The target is prefoldin subunit beta from Archaea.

Target sequence: MVTEDIRQRLQMVVAELQSSAQQVASVSGQIKELEATLEHLSTQEEDRAVYRQSGPLLLEVSDRGKLSEDIEKTITTLKEHEQRLVVQEETLRTQYDQMVKQFEGS

Starting binder: SEWFKTSEDFEEYLRRYREAKKKAQELGRRLLEAKKRAGEGDDVVVIAAVNADEKANPEIILIVQRA

Predicted structure:
């Protein structure tokens, strides 16, 4: 009936919140892994090898500056995606709170 | 320029990254074994990193370091 319909909608928002939280955690984890990679790359001695995987091959990286720049661009893109997910999660939380208040007030 | 427009784009990137990382770890292990047999007894930390492009093709980096 009406109560079951409201319960269904609330359950959908909770599921969306859980999915959004998992996505934020995944993106945040990937950002941290890339930031750690930049740290390792920045401390790598000039005469120590850095390789890029190309299929079954390991190819030596000749331009570490370009590599760092590419990783930084990736991090920037991931942070933009993370920010969009955080805003979406905040919106969902507001919607959930409003639905709960209206349900309890009726 | 925004290759992570949807959550599905990011999930596919992660899937490819994890698969590429496993293969890179095996290649890194073989590289370390070859170095030991050649008498290059370096302590090595193999670190996998990913560069993403617009095609969501992860690139894994191996950094050979002394412990």

Every structure and binding effect here comes from a model's predictions, not from measurement.

## Variant 1: E2P+F4L

Q: In the binder's opening loop, E2 has no lasting contact, while F4 touches target T77, L78, H81 and R84. Might E2P+F4L be expected to bind more poorly?

A: No, predicted binding improves, making this the incumbent. L4 keeps the side-chain packing, and binder Y13 gains a hydrogen bond to target Q30. Proline may stiffen the loop, but neither mutation can claim the credit alone.

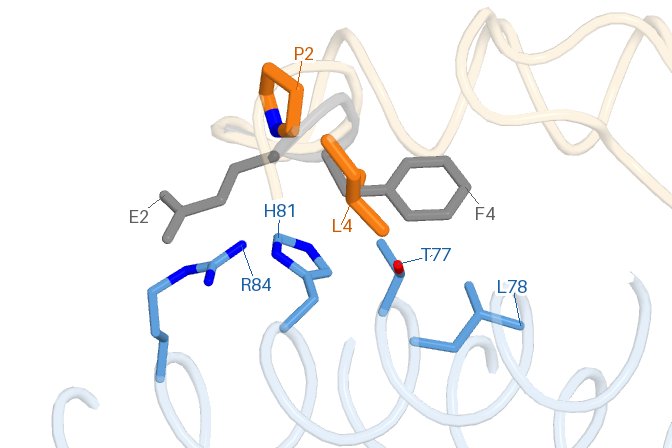
F4L and E2P near target T77, L78, H81 and R84, with old side chains gray, new ones orange and target residues blue. The close-ups each come from a single predicted structure, whose polar contacts are dashed; some don't hold up in repeat predictions, and the text doesn't count them.

## Variant 2: S7G+F10L

Q: On the binder's helix, S7 hydrogen-bonds to target Q23, and F10 nestles against target S26, V27, Q30, L78 and H81. Is S7G+F10L likely to hurt the interaction?

A: Yes, the model says it does. G7 loses the bond and L10 reaches only target V27. Leucine probably underfills the site, and glycine may loosen the helix.

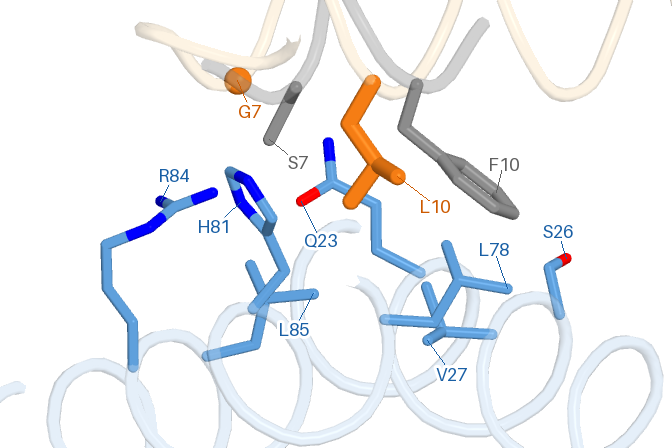
F10L and S7G with target Q23, V27, L78 and H81.

## Variant 3: I61A

Q: I61, on the binder's second strand, rests against target R52 and L67. Would I regret ordering I61A?

A: Probably, since predicted binding is far worse. Alanine only grazes those residues, suggesting that this spot needs more hydrophobic bulk.

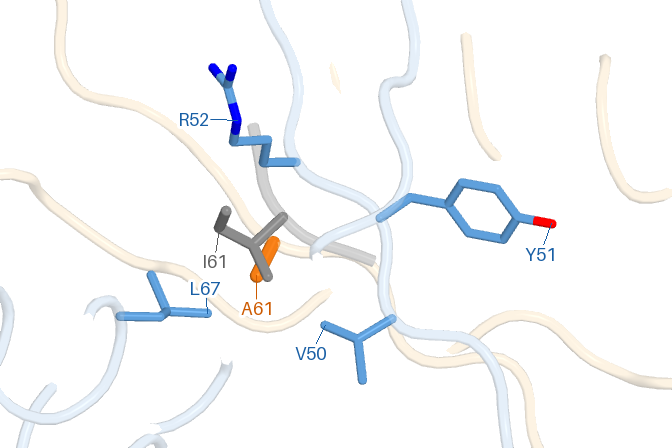
I61A with target V50, Y51, R52 and L67.

## Variant 4: F10Y+E54L

Q: Binder F10 lies between target V27 and L78, while loop residue E54 has no regular partner. Should we expect poorer binding from F10Y+E54L?

A: Yes, much poorer, and the model cannot place the binder reliably. Tyrosine's hydroxyl may fit badly here, but there are no dependable contacts to check, and E54L could also be responsible.

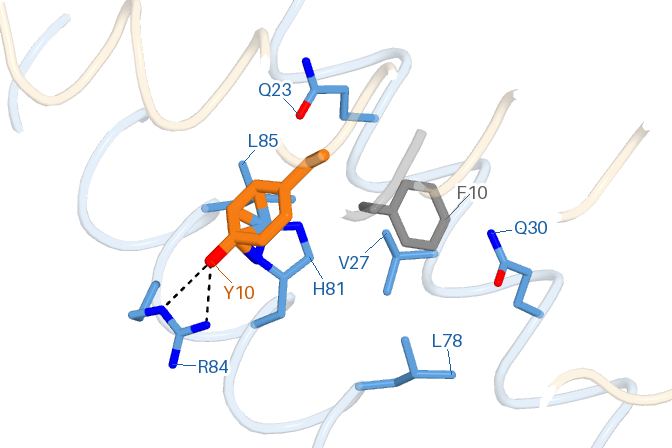
F10Y with target V27, Q30, L78 and H81.

## Variant 5: I60P

Q: The backbone of binder I60 hydrogen-bonds to that of target Q53, pairing two strands. Could I60P hurt the interaction?

A: Yes, the predicted loss is large, and no trustworthy binding arrangement emerges. Proline lacks a backbone NH and distorts strands, so it probably disrupts the pairing.

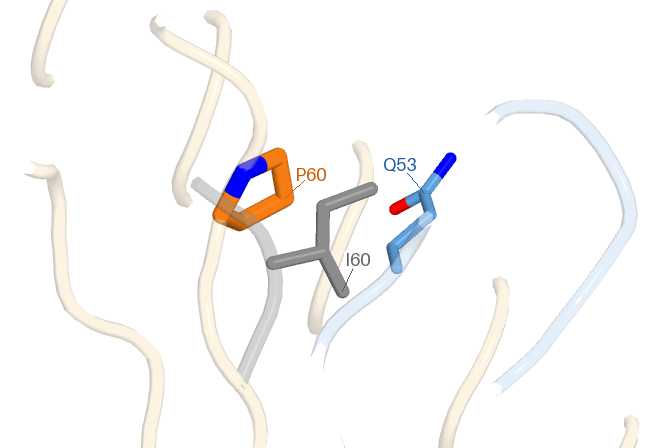
I60P beside target Q53.

## Variant 6: I60T+Q65Y

Q: Along that same binder strand, I60 pairs with target Q53, and Q65 hydrogen-bonds to the backbone of target H40. Is I60T+Q65Y an order I'd regret?

A: Probably, as computed binding worsens. T60 preserves the pairing, but Y65 merely brushes the target, and binder V64 loses its backbone bond to target A49. That points toward Q65Y without isolating it.

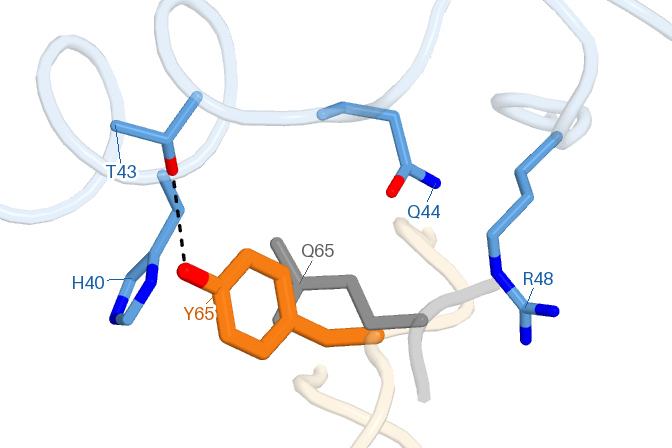
Q65Y with target H40, T43, Q44 and R48.

## Variant 7: A52G

Q: Binder loop residue A52 makes a backbone hydrogen bond to target T74. Might A52G bind more poorly?

A: No, predicted binding is similar, and the incumbent stays. G52 has no lasting contact, so that bond seems to contribute little.

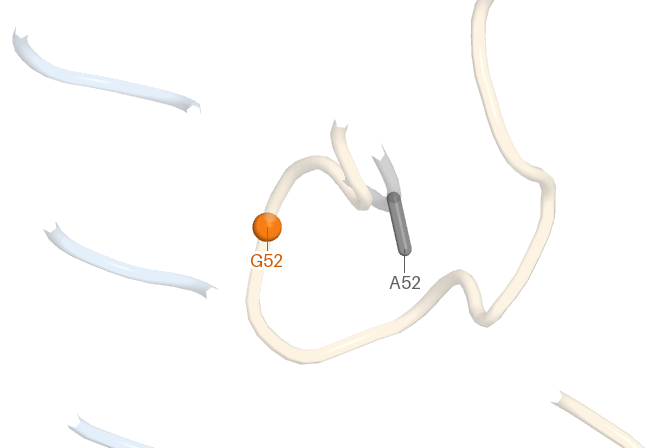
A52G, with the old binder overlaid on the new pose and no target residue near enough to draw.

## Variant 8: I47Y

Q: I47, on the binder's first strand, has no consistent target contact. Is I47Y likely to hurt?

A: No, it is predicted to help, and it joins E2P+F4L in the new incumbent. Y47 lies against target T37 and H40, and binder A49 also meets that threonine, though a few other contacts lapse. The longer aromatic side chain probably bridges a gap isoleucine could not.

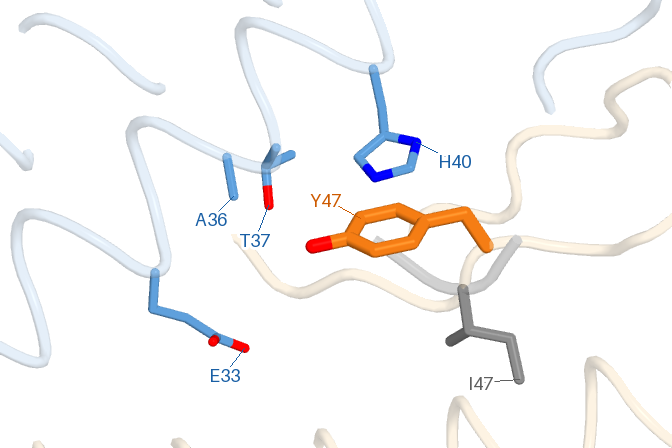
I47Y with target E33, A36, T37 and H40.

## Variant 9: L4F+S7E

Q: Binder L4 touches target T77, H81 and R84, while S7 bonds to target Q23. Would I regret L4F+S7E?

A: Not really. Predicted binding is about the same, so the incumbent stands. F4 settles against target L78 and H81, and E7 keeps the hydrogen bond. Both may be adequate substitutes, or their effects may cancel.

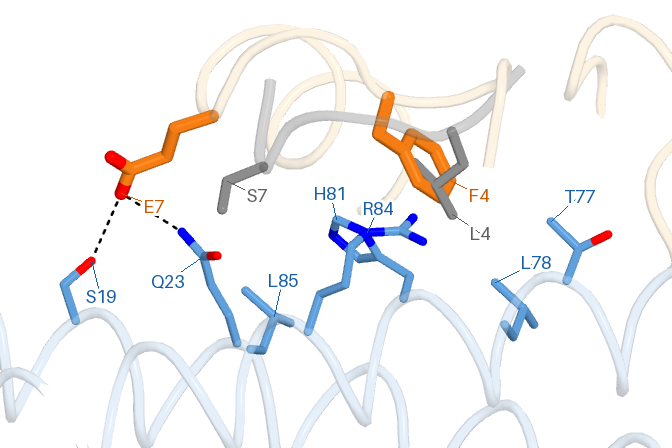
L4F and S7E with target Q23, T77, L78 and H81.

## Variant 10: L62A

Q: On the binder's second strand, L62 pairs with the backbone of target Y51 and leans on target L58. Might L62A weaken binding?

A: Yes, poorer binding is expected. A62 keeps the pairing and touches Y51 but cannot reach L58, while binder N51 loses target I71 and T74. Leucine's hydrophobic reach probably helps seat the strands.

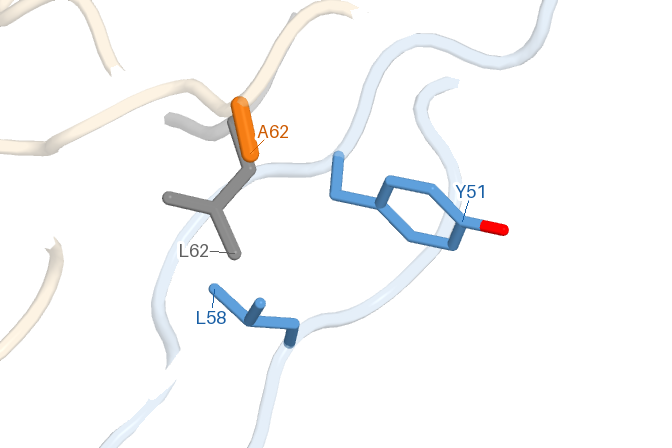
L62A with target Y51 and L58.

## Variant 11: S7E+L62A

Q: Binder S7 bonds to target Q23, and L62 contacts target Y51 and L58. Is S7E+L62A likely to hurt?

A: Yes, the predicted drop is large. A62 again misses target L58, while E7 rests against target Q23 and bonds to H81 instead. L62A alone costs less, so S7E appears harmful in this combination, though the contacts don't show why.

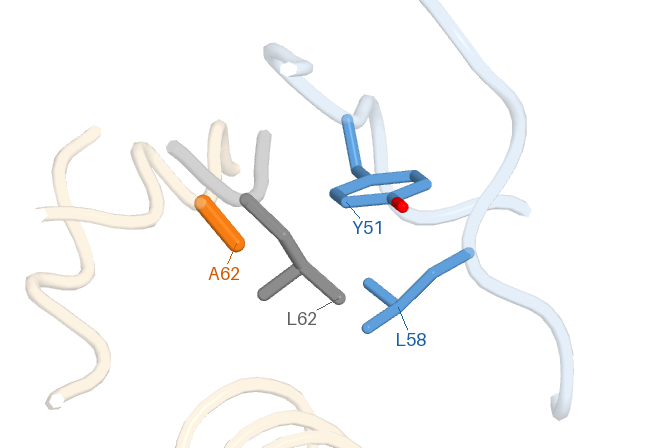
L62A beside target Y51 and L58, in the variant also carrying S7E.

## Variant 12: A52H+L62A

Q: Binder A52 bonds to target T74, and L62 covers target L58. Would I regret ordering A52H+L62A?

A: Probably, because modelled binding declines. H52 finds no lasting partner, and A62 retains only its backbone pairing. L62A could account for the loss by itself.

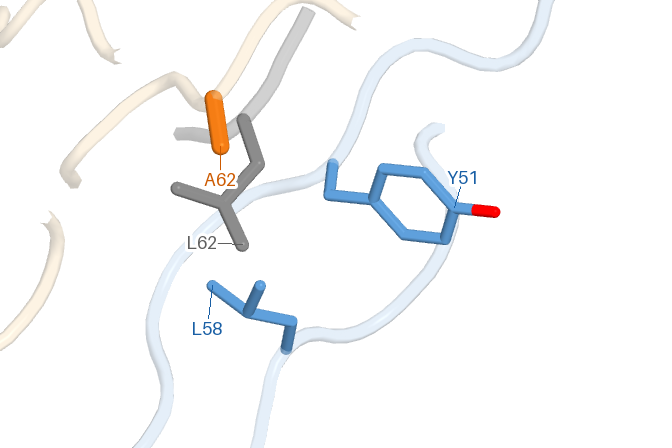
L62A beside target Y51 and L58, in the variant also carrying A52H.

## Variant 13: Y17N+I61Y

Q: On the binder's helix, Y17 touches target Q30 and hydrogen-bonds to E33, while strand residue I61 meets target L67. Should Y17N+I61Y bind more poorly?

A: Yes, according to the model. N17 bonds to target Q30 but loses E33, and Y61 spreads across target R52, V61 and L67. Asparagine may be too short, or tyrosine too bulky, but this pair cannot tell us which.

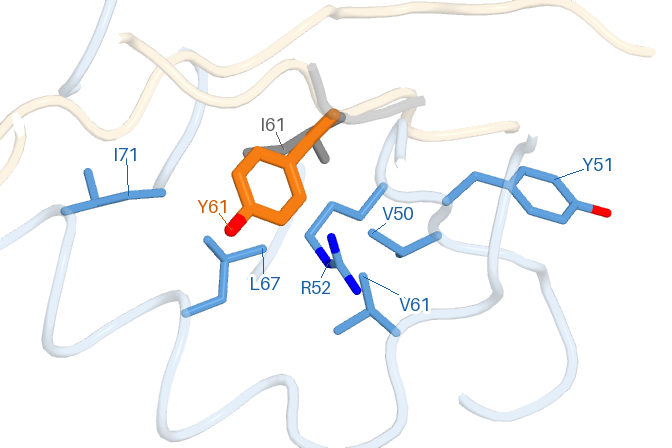
I61Y with target R52, V61 and L67.

## Variant 14: A52T+V64L

Q: Binder A52 bonds to target T74, while V64 makes backbone bonds to target Q44 and A49 and touches Y51. Could A52T+V64L hurt the interaction?

A: Yes, predicted binding falls. Those contacts all survive, and L64 adds packing against target A49, so local contacts don't explain it. Farther away, binder F10 and Y17 lose some packing.

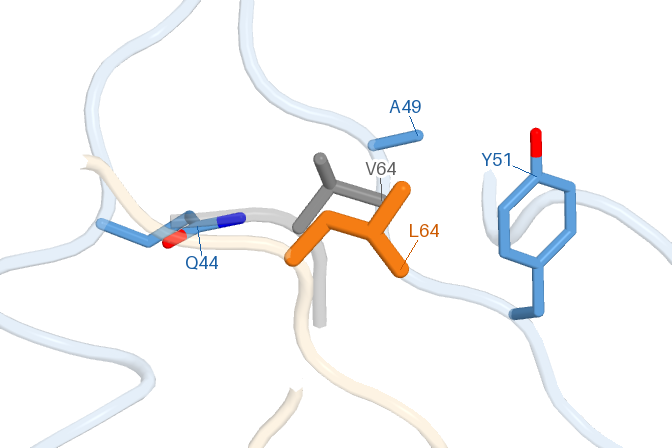
V64L with target Q44, A49 and Y51.

## Variant 15: L4R+E59A

Q: Binder L4 touches target T77, H81 and R84, and strand residue E59 forms a salt bridge with target R52. Is L4R+E59A something I'd regret?

A: Probably, as weaker binding is predicted. R4 only skims target R84, and A59 loses the salt bridge. Putting one arginine near another and removing a charge pair could each contribute.

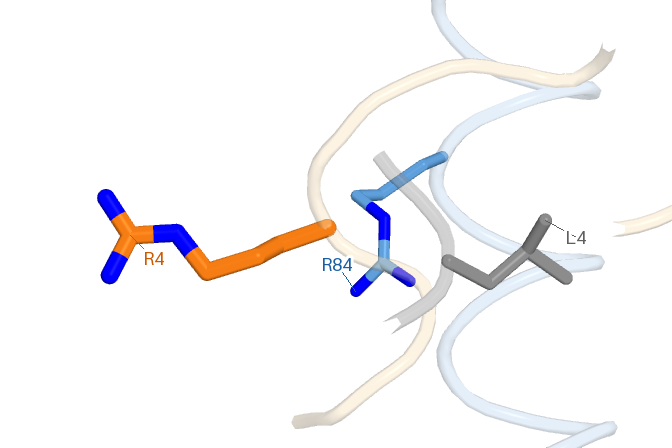
L4R near target R84, with the old binder overlaid on the new pose.

## Variant 16: I63H

Q: I63, on the binder's second strand, tucks against target H40, L41, Q44 and V50. Might I63H bind more poorly?

A: Yes, that is the prediction. H63 hydrogen-bonds to target Q44 but loses H40 and L41. A polar ring probably fills this partly hydrophobic site less well.

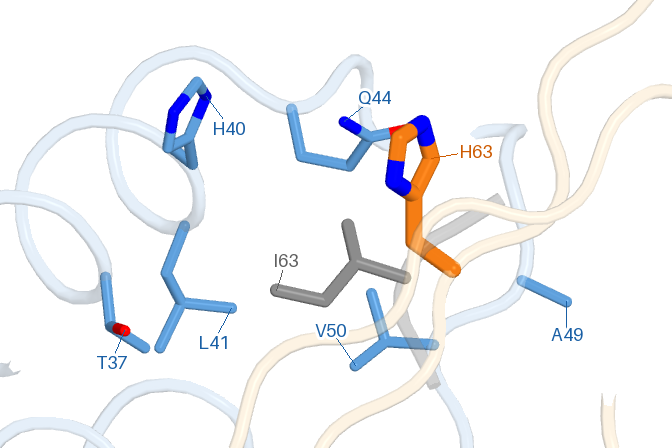
I63H with target H40, L41, Q44 and V50.

## Variant 17: Q65Y

Q: Binder Q65 hydrogen-bonds to target H40 and Q44. Is Q65Y alone likely to hurt?

A: Yes, computed binding worsens. Y65 lies against target H40 without those bonds, and binder Y47 loses target T37 and H40. Glutamine's amide seems better suited here, which also fits the I60T+Q65Y result.

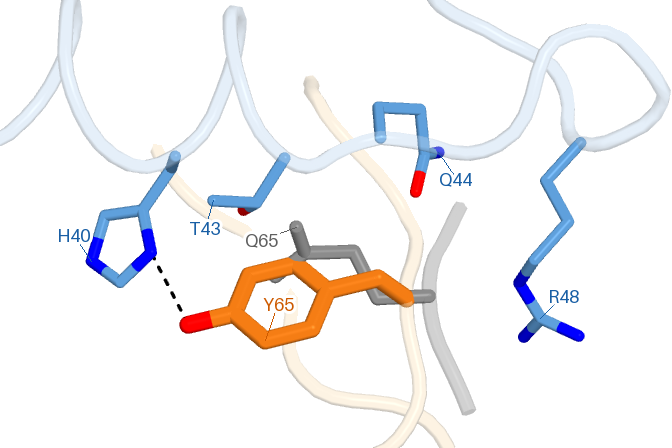
Q65Y with target H40, T43, Q44 and R48.

## What the target wants

The best design carries E2P+F4L+I47Y. It is predicted to bind far better than the starting binder, with a confidently modelled interface.

Final binder: SPWLKTSEDFEEYLRRYREAKKKAQELGRRLLEAKKRAGEGDDVVVYAAVNADEKANPEIILIVQRA

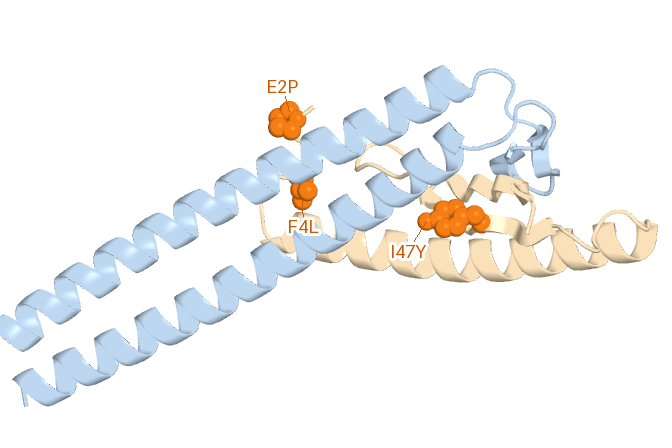
The final complex, with the target pale blue, the binder pale orange and changed side chains as orange spheres.

The predictions favor a binder strand whose positions 60, 62 and 64 pair with target Q53, Y51 and A49. Along it, they prefer hydrophobic I61 against target L67, L62 against target L58, and I63 against target L41 and V50, followed by Q65 for hydrogen bonding. On the neighboring strand, they reward tyrosine at 47, reaching target T37 and H40.

Evidence from paired mutations is less certain. It supports keeping P2 with L4, along with S7, F10 between the target's helices, Y17 beside target E33, and an acidic residue at 59 facing target R52.

The predictions argue against proline at binder position 60, alanine at 61 or 62, histidine at 63 and tyrosine at 65.